Side-chain choices for a minibinder against CcmA

The binder covers a patch of helices and loops on CcmA, the ATP-binding protein of a bacterial heme ABC exporter. Aromatic and aliphatic side chains give this surface a hydrophobic centre, with glutamates and arginines around it.

Target sequence: MYSLSVTNLTKYYSSTLLFKDLSFRLNPGEVLAIIGWNGSGKSTLLRIIAGLVRPSCGRVEMFCKNAPIPKESRRQFIGMAAPALSLYEELTALENMEFFCRVRGIAYDRRNCLNIMERIGLSEQAEKMCRNYSSGMKQRLKLVQAILHNPPLLLLDEPGCNLDSKGMKIVEDIISDQRQFGMAVIASNERREVDYADRVINLSK

Starting binder, 73 residues: SRYPPLEKAQFDFLQRIIAKIMRRAMKREGIKRPRRTPKEVTAAVIKRLNAAGGNPDYLWDLIMDEVALALAQ

Modelled complex:
Amino acid sequence: MYSLSVTNLTKYYSSTLLFKDLSFRLNPGEVLAIIGWNGSGKSTLLRIIAGLVRPSCGRVEMFCKNAPIPKESRRQFIGMAAPALSLYEELTALENMEFFCRVRGIAYDRRNCLNIMERIGLSEQAEKMCRNYSSGMKQRLKLVQAILHNPPLLLLDEPGCNLDSKGMKIVEDIISDQRQFGMAVIASNERREVDYADRVINLSK
Amino acid sequence: SRYPPLEKAQFDFLQRIIAKIMRRAMKREGIKRPRRTPKEVTAAVIKRLNAAGGNPDYLWDLIMDEVALALAQ
Repeated sequence: MYSLSVTNLTKYYSSTLLFKDLSFRLNPGEVLAIIGWNGSGKSTLLRIIAGLVRPSCGRVEMFCKNAPIPKESRRQFIGMAAPALSLYEELTALENMEFFCRVRGIAYDRRNCLNIMERIGLSEQAEKMCRNYSSGMKQRLKLVQAILHNPPLLLLDEPGCNLDSKGMKIVEDIISDQRQFGMAVIASNERREVDYADRVINLSK
Repeated sequence: SRYPPLEKAQFDFLQRIIAKIMRRAMKREGIKRPRRTPKEVTAAVIKRLNAAGGNPDYLWDLIMDEVALALAQ
């Protein structure tokens, strides 16, 4: 049983305030949407939760059965898909997934990876180099990378970007499955994606 | 907040991946000889990663930088 706690989180970019005194908690089954104008700090907030960016003040904590998860091992419990996260263009899709896992100390299961790729519609492209993937295929593969290790916390930055209606159904199914075992935070201004959430935080206010 | 150092198995895996990247890039660009071996490129990447705090999310940028230097004509 995992939870996320964000306490008095503040971030300045240089001298410009992005957000201040942000607090919330998530439990399994919950989906939170982060909305706000472009440049309001949506992507930055997700990166802070993921441990990729340091906050100016406040803290992000994860718990398992009320015991704190050490910051150094937090990445094992978080999956993230974002437009800014790069795929390794000179590697195949399967090589990308193995690289992601092995360099982070996450157990890699090739059969599980192929099963997920099949559900996402990429199984026939699994051995194709990512430099040859379309933007939609790259977005789908980023979703695979985010869920591959079955994280209790899923962070989705504009997950429907570059996706057709079939790809949007895939995003919906991923979020629905995530509710069964964990939590999700979605950064988006698209009504369709915000509608997946139980709660909304607006960074523009 | 430092990340744990890479274990030997992770290091060995990284070297194999860098070798693949270099071989593929050399074939694509028609390069016959790199200035550094995959082992030397891997060592440089790890040195830079550790100096930057060990966050594996930086590995791709470091790899592409060091591969580009190793394949520079």

All structures and outcomes here are computed predictions about the interface, not measurements.

The binder's helix 1 lies across target Glu90, Leu91, Glu95, Phe99 and Arg102, while its helix 3 meets target Tyr88, Phe99, Val103 and Arg104. Each step edits the parent, meaning the best binder so far, and an edit is carried forward only if the variant ranks higher.

Binder Ile21, in helix 1, rests against target Glu90 and Leu91. Is the variant with glutamine in place of Ile21 predicted to be the better binder?

Result: No, it is predicted to be worse. Gln21 hydrogen-bonds to the backbone of target Glu90 but leaves Leu91, and binder Arg28 loses its salt bridge to that glutamate. The new bond, even with extra contacts from binder Trp60, apparently fails to repay these losses.

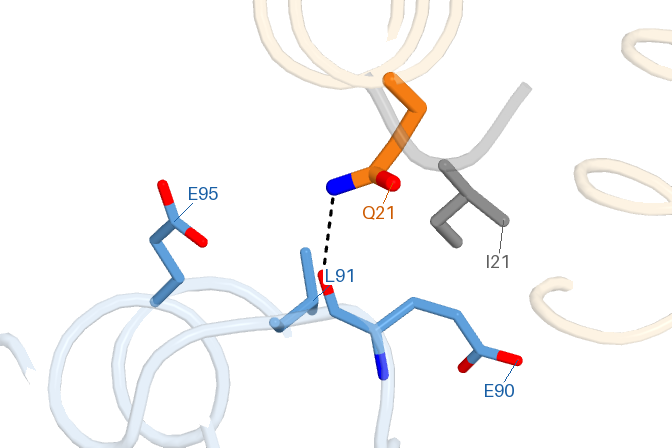
Glutamine in place of Ile21, with the old side chain gray, the new one orange, and target Glu90, Leu91 and Glu95 blue. The close-ups each come from a single predicted structure, whose polar contacts are dashed; a bond that most other predictions lack is treated as absent in the text.

In helix 1, binder Leu14 touches target Phe99, and binder Arg28 pairs with target Glu90 near the like-charged Arg131. Does putting lysine in place of Leu14 and tyrosine in place of Arg28 impair binding?

Result: Yes, predicted binding is severely impaired, and the variant cannot be placed reliably on the target. A charge beside a hydrophobic ring or the removal of a salt bridge could each be responsible.

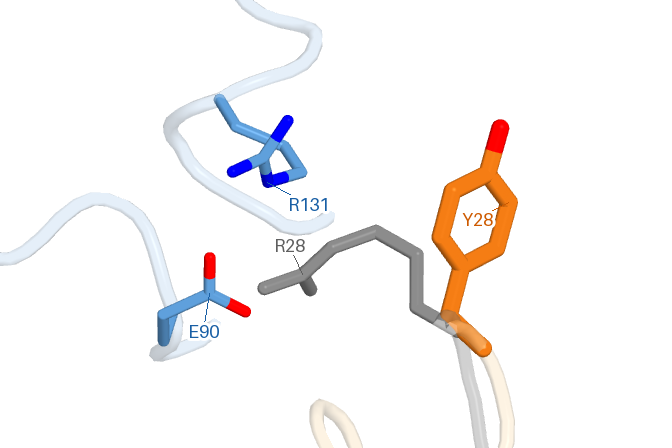
Tyrosine in place of Arg28, laid onto the parent's pose beside target Glu90 and Arg131.

Binder Phe13, in helix 1, nestles among target Glu98, Phe99 and Arg102, while binder Pro56, in helix 3, meets target Val103. With tyrosine in place of Phe13 and aspartate in place of Pro56, would binding get stronger?

Result: No, it is expected to weaken. Tyr13 keeps its neighbours and hydrogen-bonds to the backbone of target Phe99, while Asp56 trades target Val103 for a salt bridge with Arg75. Stripping water from these polar groups may cost more than their bonds return.

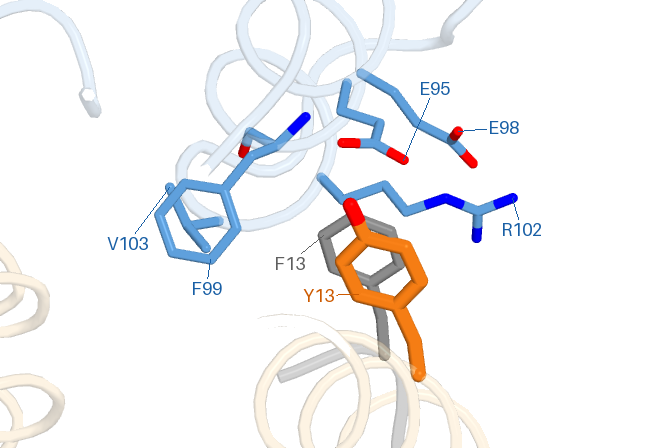
Tyrosine in place of Phe13, with target Glu98, Phe99 and Arg102.

Binder Glu7, in a loop, has no steady target contact, and binder Ile17, in helix 1, lies against target Leu91 and Phe99. Where does a variant with threonine in place of both Glu7 and Ile17 land relative to the parent?

Result: Above it in predicted binding, so both edits are carried forward. Thr7 also lacks a steady partner, and Thr17 touches the same two target residues. The contacts do not explain the gain, and neither edit can be credited alone.

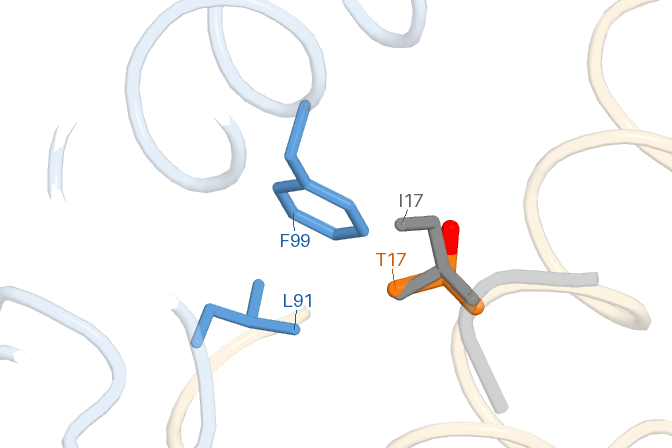
Threonine in place of Ile17, with target Leu91 and Phe99.

Binder Arg24, in helix 1, hydrogen-bonds to the backbone of target Glu90 and forms a salt bridge with Glu95. Is alanine in place of Arg24 predicted to make a better binder?

Result: No, the prediction is comparable, and the parent keeps arginine. Ala24 touches target Glu90, binder Lys20 settles against target Leu91 and Glu95, and binder Ser1 hydrogen-bonds to target Glu72. Either the arginine's bonds add little or these contacts compensate.

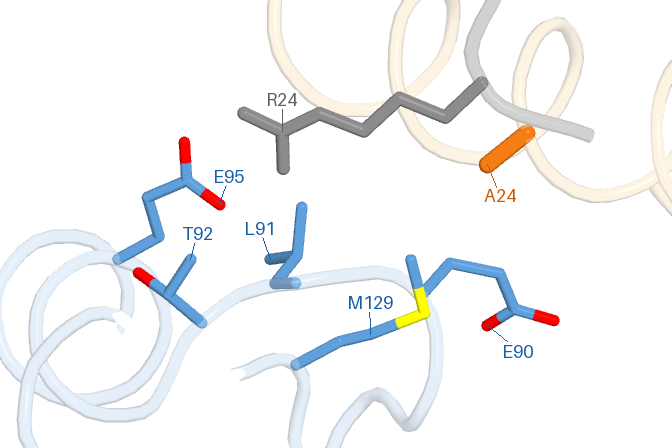
Alanine in place of Arg24, with target Glu90, Glu95 and Met129.

Binder Arg28 pairs with target Glu90 and leans on Arg131, while binder Leu59, in helix 3, touches target Phe99 and Val103. Does putting lysine in place of Arg28 and methionine in place of Leu59 impair binding?

Result: Yes, modelled binding is impaired. Met59 keeps both contacts, but Lys28 loses the salt bridge while staying near target Arg131. Uncompensated repulsion is a plausible cause, though this step does not separate the edits.

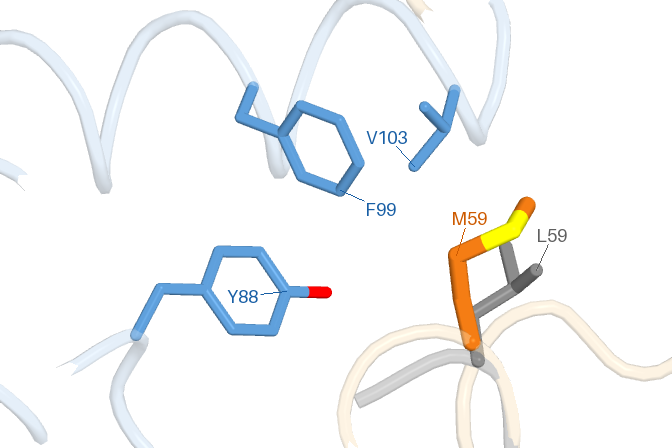
Methionine in place of Leu59, with target Tyr88, Phe99 and Val103.

Binder Arg28 has both an opposite and a like charge nearby, in target Glu90 and Arg131. If the binder carried aspartate in place of Arg28, would binding get stronger?

Result: No, it is predicted to weaken instead. Asp28 forms a salt bridge with target Arg131, and the one with Glu90 is lost. This suggests that the glutamate is the more valuable partner.

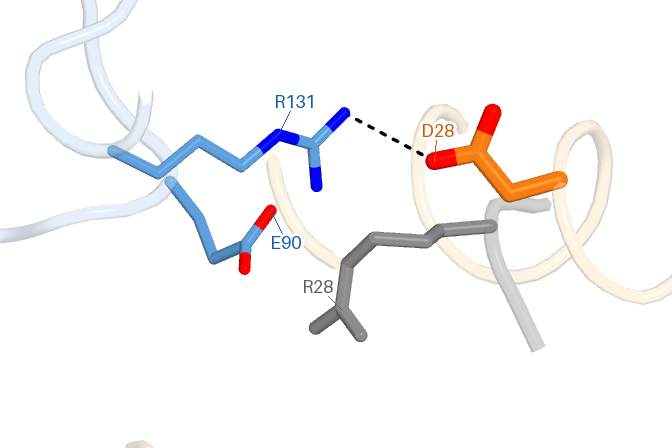
Aspartate in place of Arg28, with target Glu90 and Arg131.

Binder Phe13 sits against target Glu98, Phe99 and Arg102, and binder Met64, in helix 3, against target Tyr88. Where does the design land with aspartate in place of Phe13 and valine in place of Met64?

Result: Far below the parent in computed binding. Asp13 makes a salt bridge with target Arg102 but abandons Glu98 and Phe99. Val64 has no steady contact, and binder Leu59 also leaves target Phe99. An ion pair seems a poor substitute for so much hydrophobic contact.

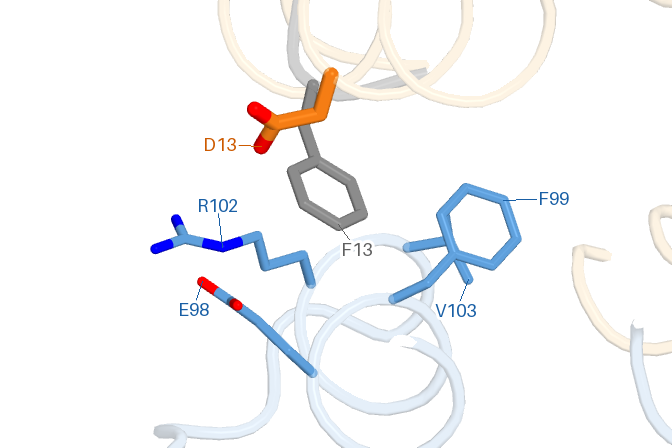
Aspartate in place of Phe13, with target Glu98, Phe99 and Arg102.

Binder Gln10, in helix 1, hydrogen-bonds to the backbone of target Arg102 and Val103, while binder Arg24 holds target Glu90 and Glu95. Is histidine in place of both Gln10 and Arg24 predicted to make a better binder?

Result: No, it is predicted to be far worse. His10 only grazes target Arg102, His24 rests on target Glu90 and Met129, and binder Thr17, Pro56 and Leu59 lose contacts. Since alanine is tolerated at position 24, suspicion falls on losing Gln10, though His24 could do its own harm.

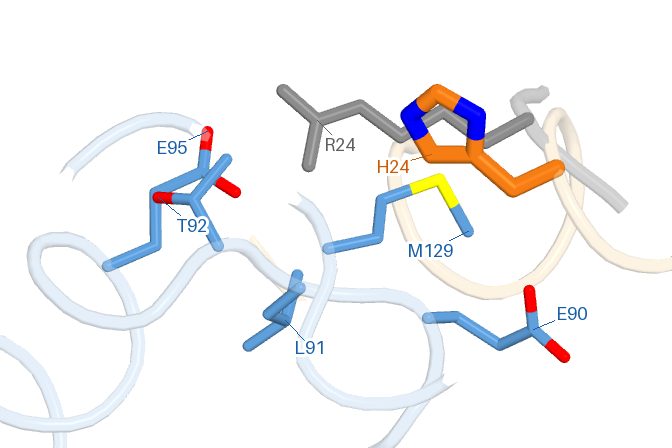
Histidine in place of Arg24, with target Glu90, Glu95 and Met129.

Binder Asn55, in a loop, just brushes target Leu52, whereas binder Phe13 lies firmly against target Glu98, Phe99 and Arg102. Does putting alanine in place of Phe13 and methionine in place of Asn55 impair binding?

Result: Yes, predicted binding falls sharply, and no dependable bound arrangement emerges. Removing the aromatic ring is the likelier cause, although the methionine is not tested alone.

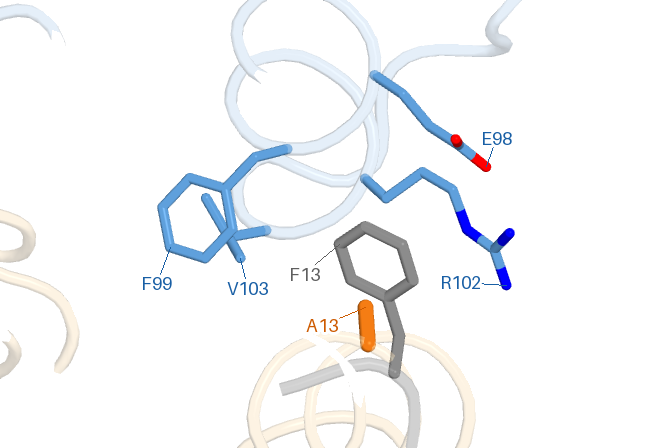
Alanine in place of Phe13, laid onto the parent's pose beside target Glu98, Phe99 and Arg102.

Binder Leu6, in a loop, skims target Val103, and binder Asp57, in helix 3, touches target Leu52 and pairs with Arg104. With isoleucine in place of both Leu6 and Asp57, would binding get stronger?

Result: No, it is expected to weaken. Ile6 has no steady contact, and Ile57 keeps target Leu52 without the salt bridge. Losing that charge pair probably outweighs the contacts gained elsewhere, though either edit may contribute.

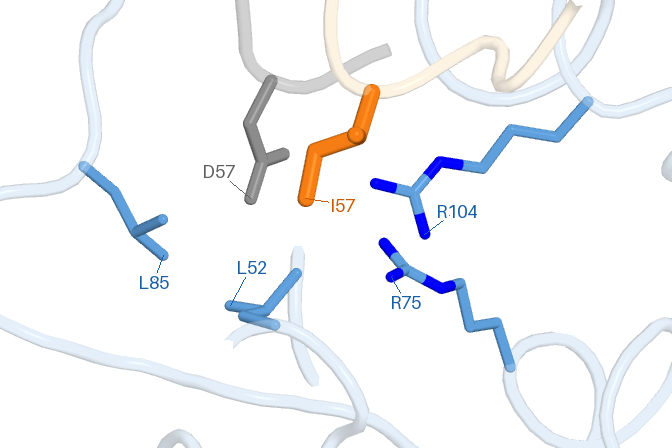
Isoleucine in place of Asp57, with target Leu52, Arg75 and Arg104.

The ring of binder Phe13 fits among target Glu98, Phe99 and Arg102. Where does a variant with tryptophan in place of Phe13 land relative to the parent?

Result: Below it in predicted binding. Trp13 touches the same residues, but binder Pro56 and Leu59 lose target Arg104 and Phe99, respectively. The larger ring may nudge helix 3 out of position.

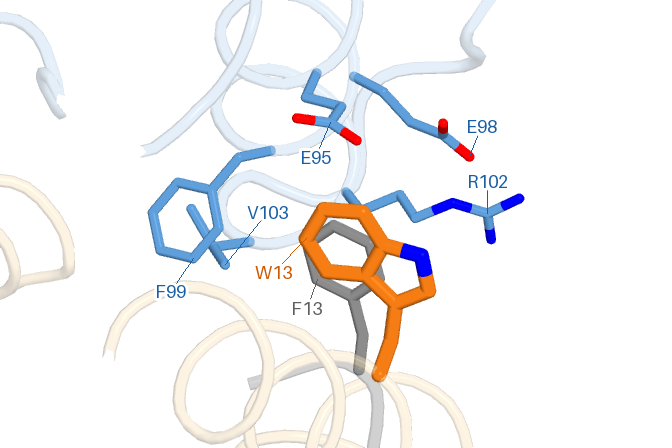
Tryptophan in place of Phe13, with target Glu98, Phe99 and Arg102.

In the current parent, binder Pro56 rests against target Arg104. Is the variant with tryptophan in place of Pro56 predicted to be the better binder?

Result: No, it is predicted to be worse. Trp56 meets target Val103 instead. Compact, rigid proline may suit the start of helix 3, which would also fit the earlier variant carrying aspartate here.

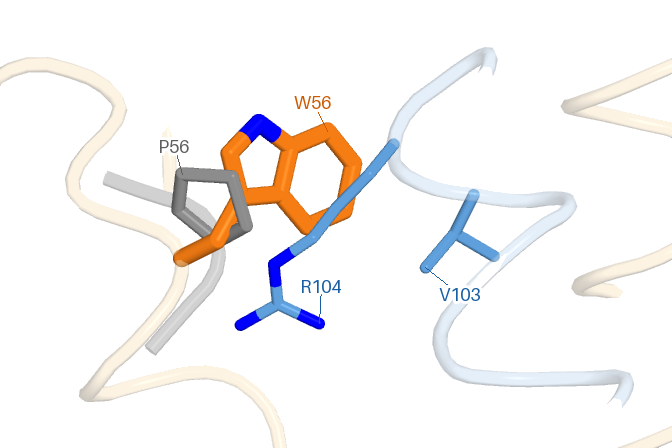
Tryptophan in place of Pro56, with target Val103 and Arg104.

Binder Trp60, in helix 3, contacts target Ser86, Tyr88 and Phe99. Does tyrosine in place of Trp60 impair binding?

Result: No, it improves predicted binding, and the edit joins the parent. Tyr60 keeps target Ser86 and Tyr88 and adds a backbone hydrogen bond with the latter, although it and binder Leu59 lose target Phe99. Binder Lys20 gains contact with target Leu91 and Glu95. The smaller ring may let the binder sit more snugly against the target's loop.

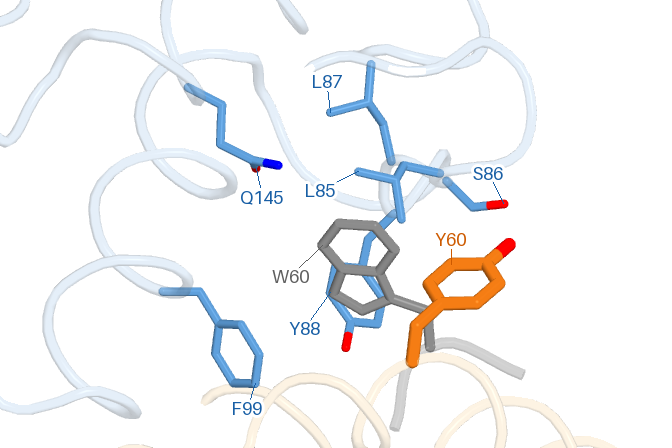
Tyrosine in place of Trp60, with target Ser86, Tyr88 and Phe99.

Binder Arg24 now engages target Glu90, Glu95 and Met129, and binder Met64 touches target Tyr88. With isoleucine in place of Arg24 and alanine in place of Met64, would binding get stronger?

Result: No, it is predicted to weaken. Ile24 retains only target Glu90, Ala64 has no steady partner, and several other contacts shift. Given the tolerance for alanine at position 24, shortening Met64 is a reasonable suspect, but it is not isolated.

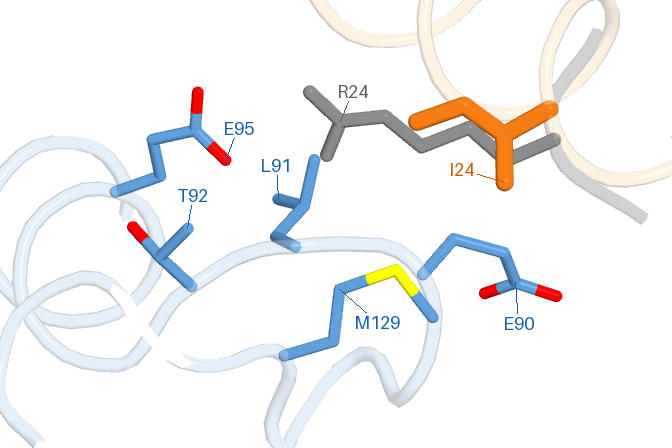
Isoleucine in place of Arg24, with target Glu90, Glu95 and Met129.

Binder Phe13 and Leu14 share target Phe99, with the former also reaching target Glu98 and Arg102. Where does the design land with isoleucine in place of Phe13 and tyrosine in place of Leu14?

Result: Below the parent in modelled binding. Ile13 loses target Glu98, Tyr14 adds target Val103, and binder Gln10 loses its hydrogen bond to the backbone of target Arg102. Reshaping this part of helix 1 seems to cost more than the new contacts supply.

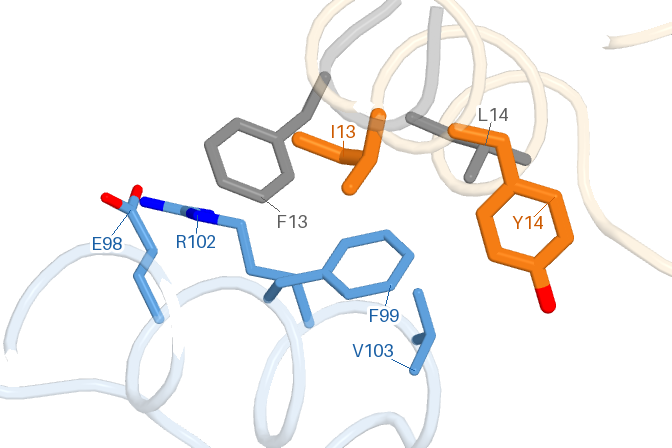
Isoleucine in place of Phe13 and tyrosine in place of Leu14, with target Glu98, Phe99, Arg102 and Val103.

Binder Ile21 now lies against target Tyr88, Glu90 and Leu91. Is lysine in place of Ile21 predicted to make a better binder?

Result: No, the prediction is worse. Lys21 gains a salt bridge with target Glu90, but it and binder Thr17 lose target Leu91, and binder Tyr60 loses its backbone hydrogen bond. As with glutamine, a polar bond appears unable to replace the hydrophobic fit.

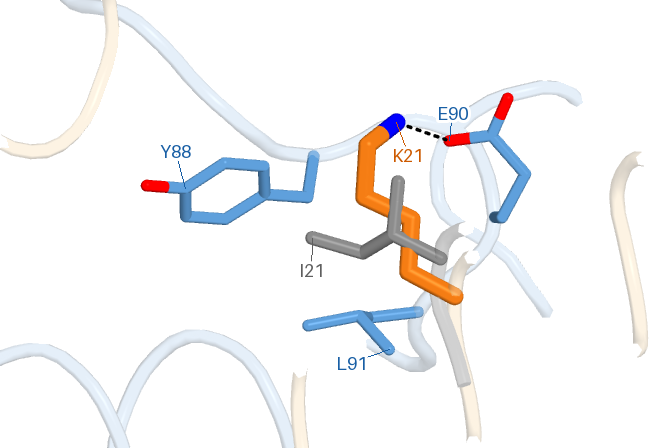
Lysine in place of Ile21, with target Tyr88, Glu90 and Leu91.

The best design carries threonine in place of both Glu7 and Ile17, and tyrosine in place of Trp60. Its predicted binding is far better than the starting binder's, and its interface is modelled with confidence.

Best binder: SRYPPLTKAQFDFLQRTIAKIMRRAMKREGIKRPRRTPKEVTAAVIKRLNAAGGNPDYLYDLIMDEVALALAQ

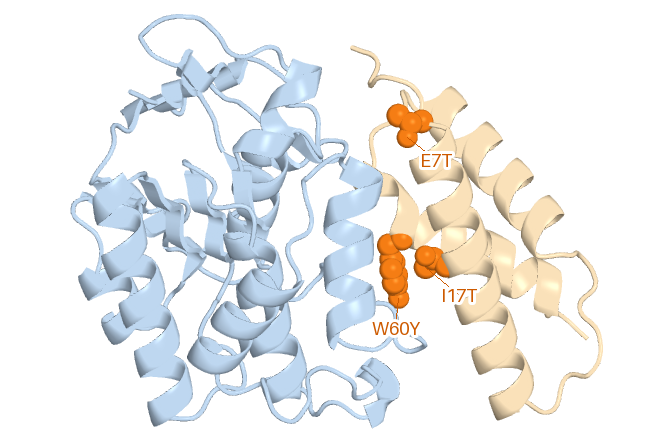
The whole final complex, with the target pale blue, the binder pale orange, and side chains that differ from the start as orange spheres.

The predictions favor a binder that covers target Tyr88, Leu91 and Phe99 with well-fitted side chains. On binder helix 1, that means phenylalanine at 13, isoleucine at 21 and probably leucine at 14, with threonine at 17 supported only alongside threonine at 7. On helix 3, they favor proline at 56, tyrosine over tryptophan at 60, and probably methionine at 64.

Around that centre, they favor binder Arg28 facing target Glu90. Paired edits also suggest keeping binder Gln10 against the backbone of target Arg102, and binder Asp57 near target Arg75 and Arg104. Binder position 24 accepts alanine about as well as arginine. The edits to avoid are those that remove or enlarge the ring at 13, reverse the charge at 28, or put a polar side chain at 21, even when the model shows a new salt bridge or hydrogen bond in return.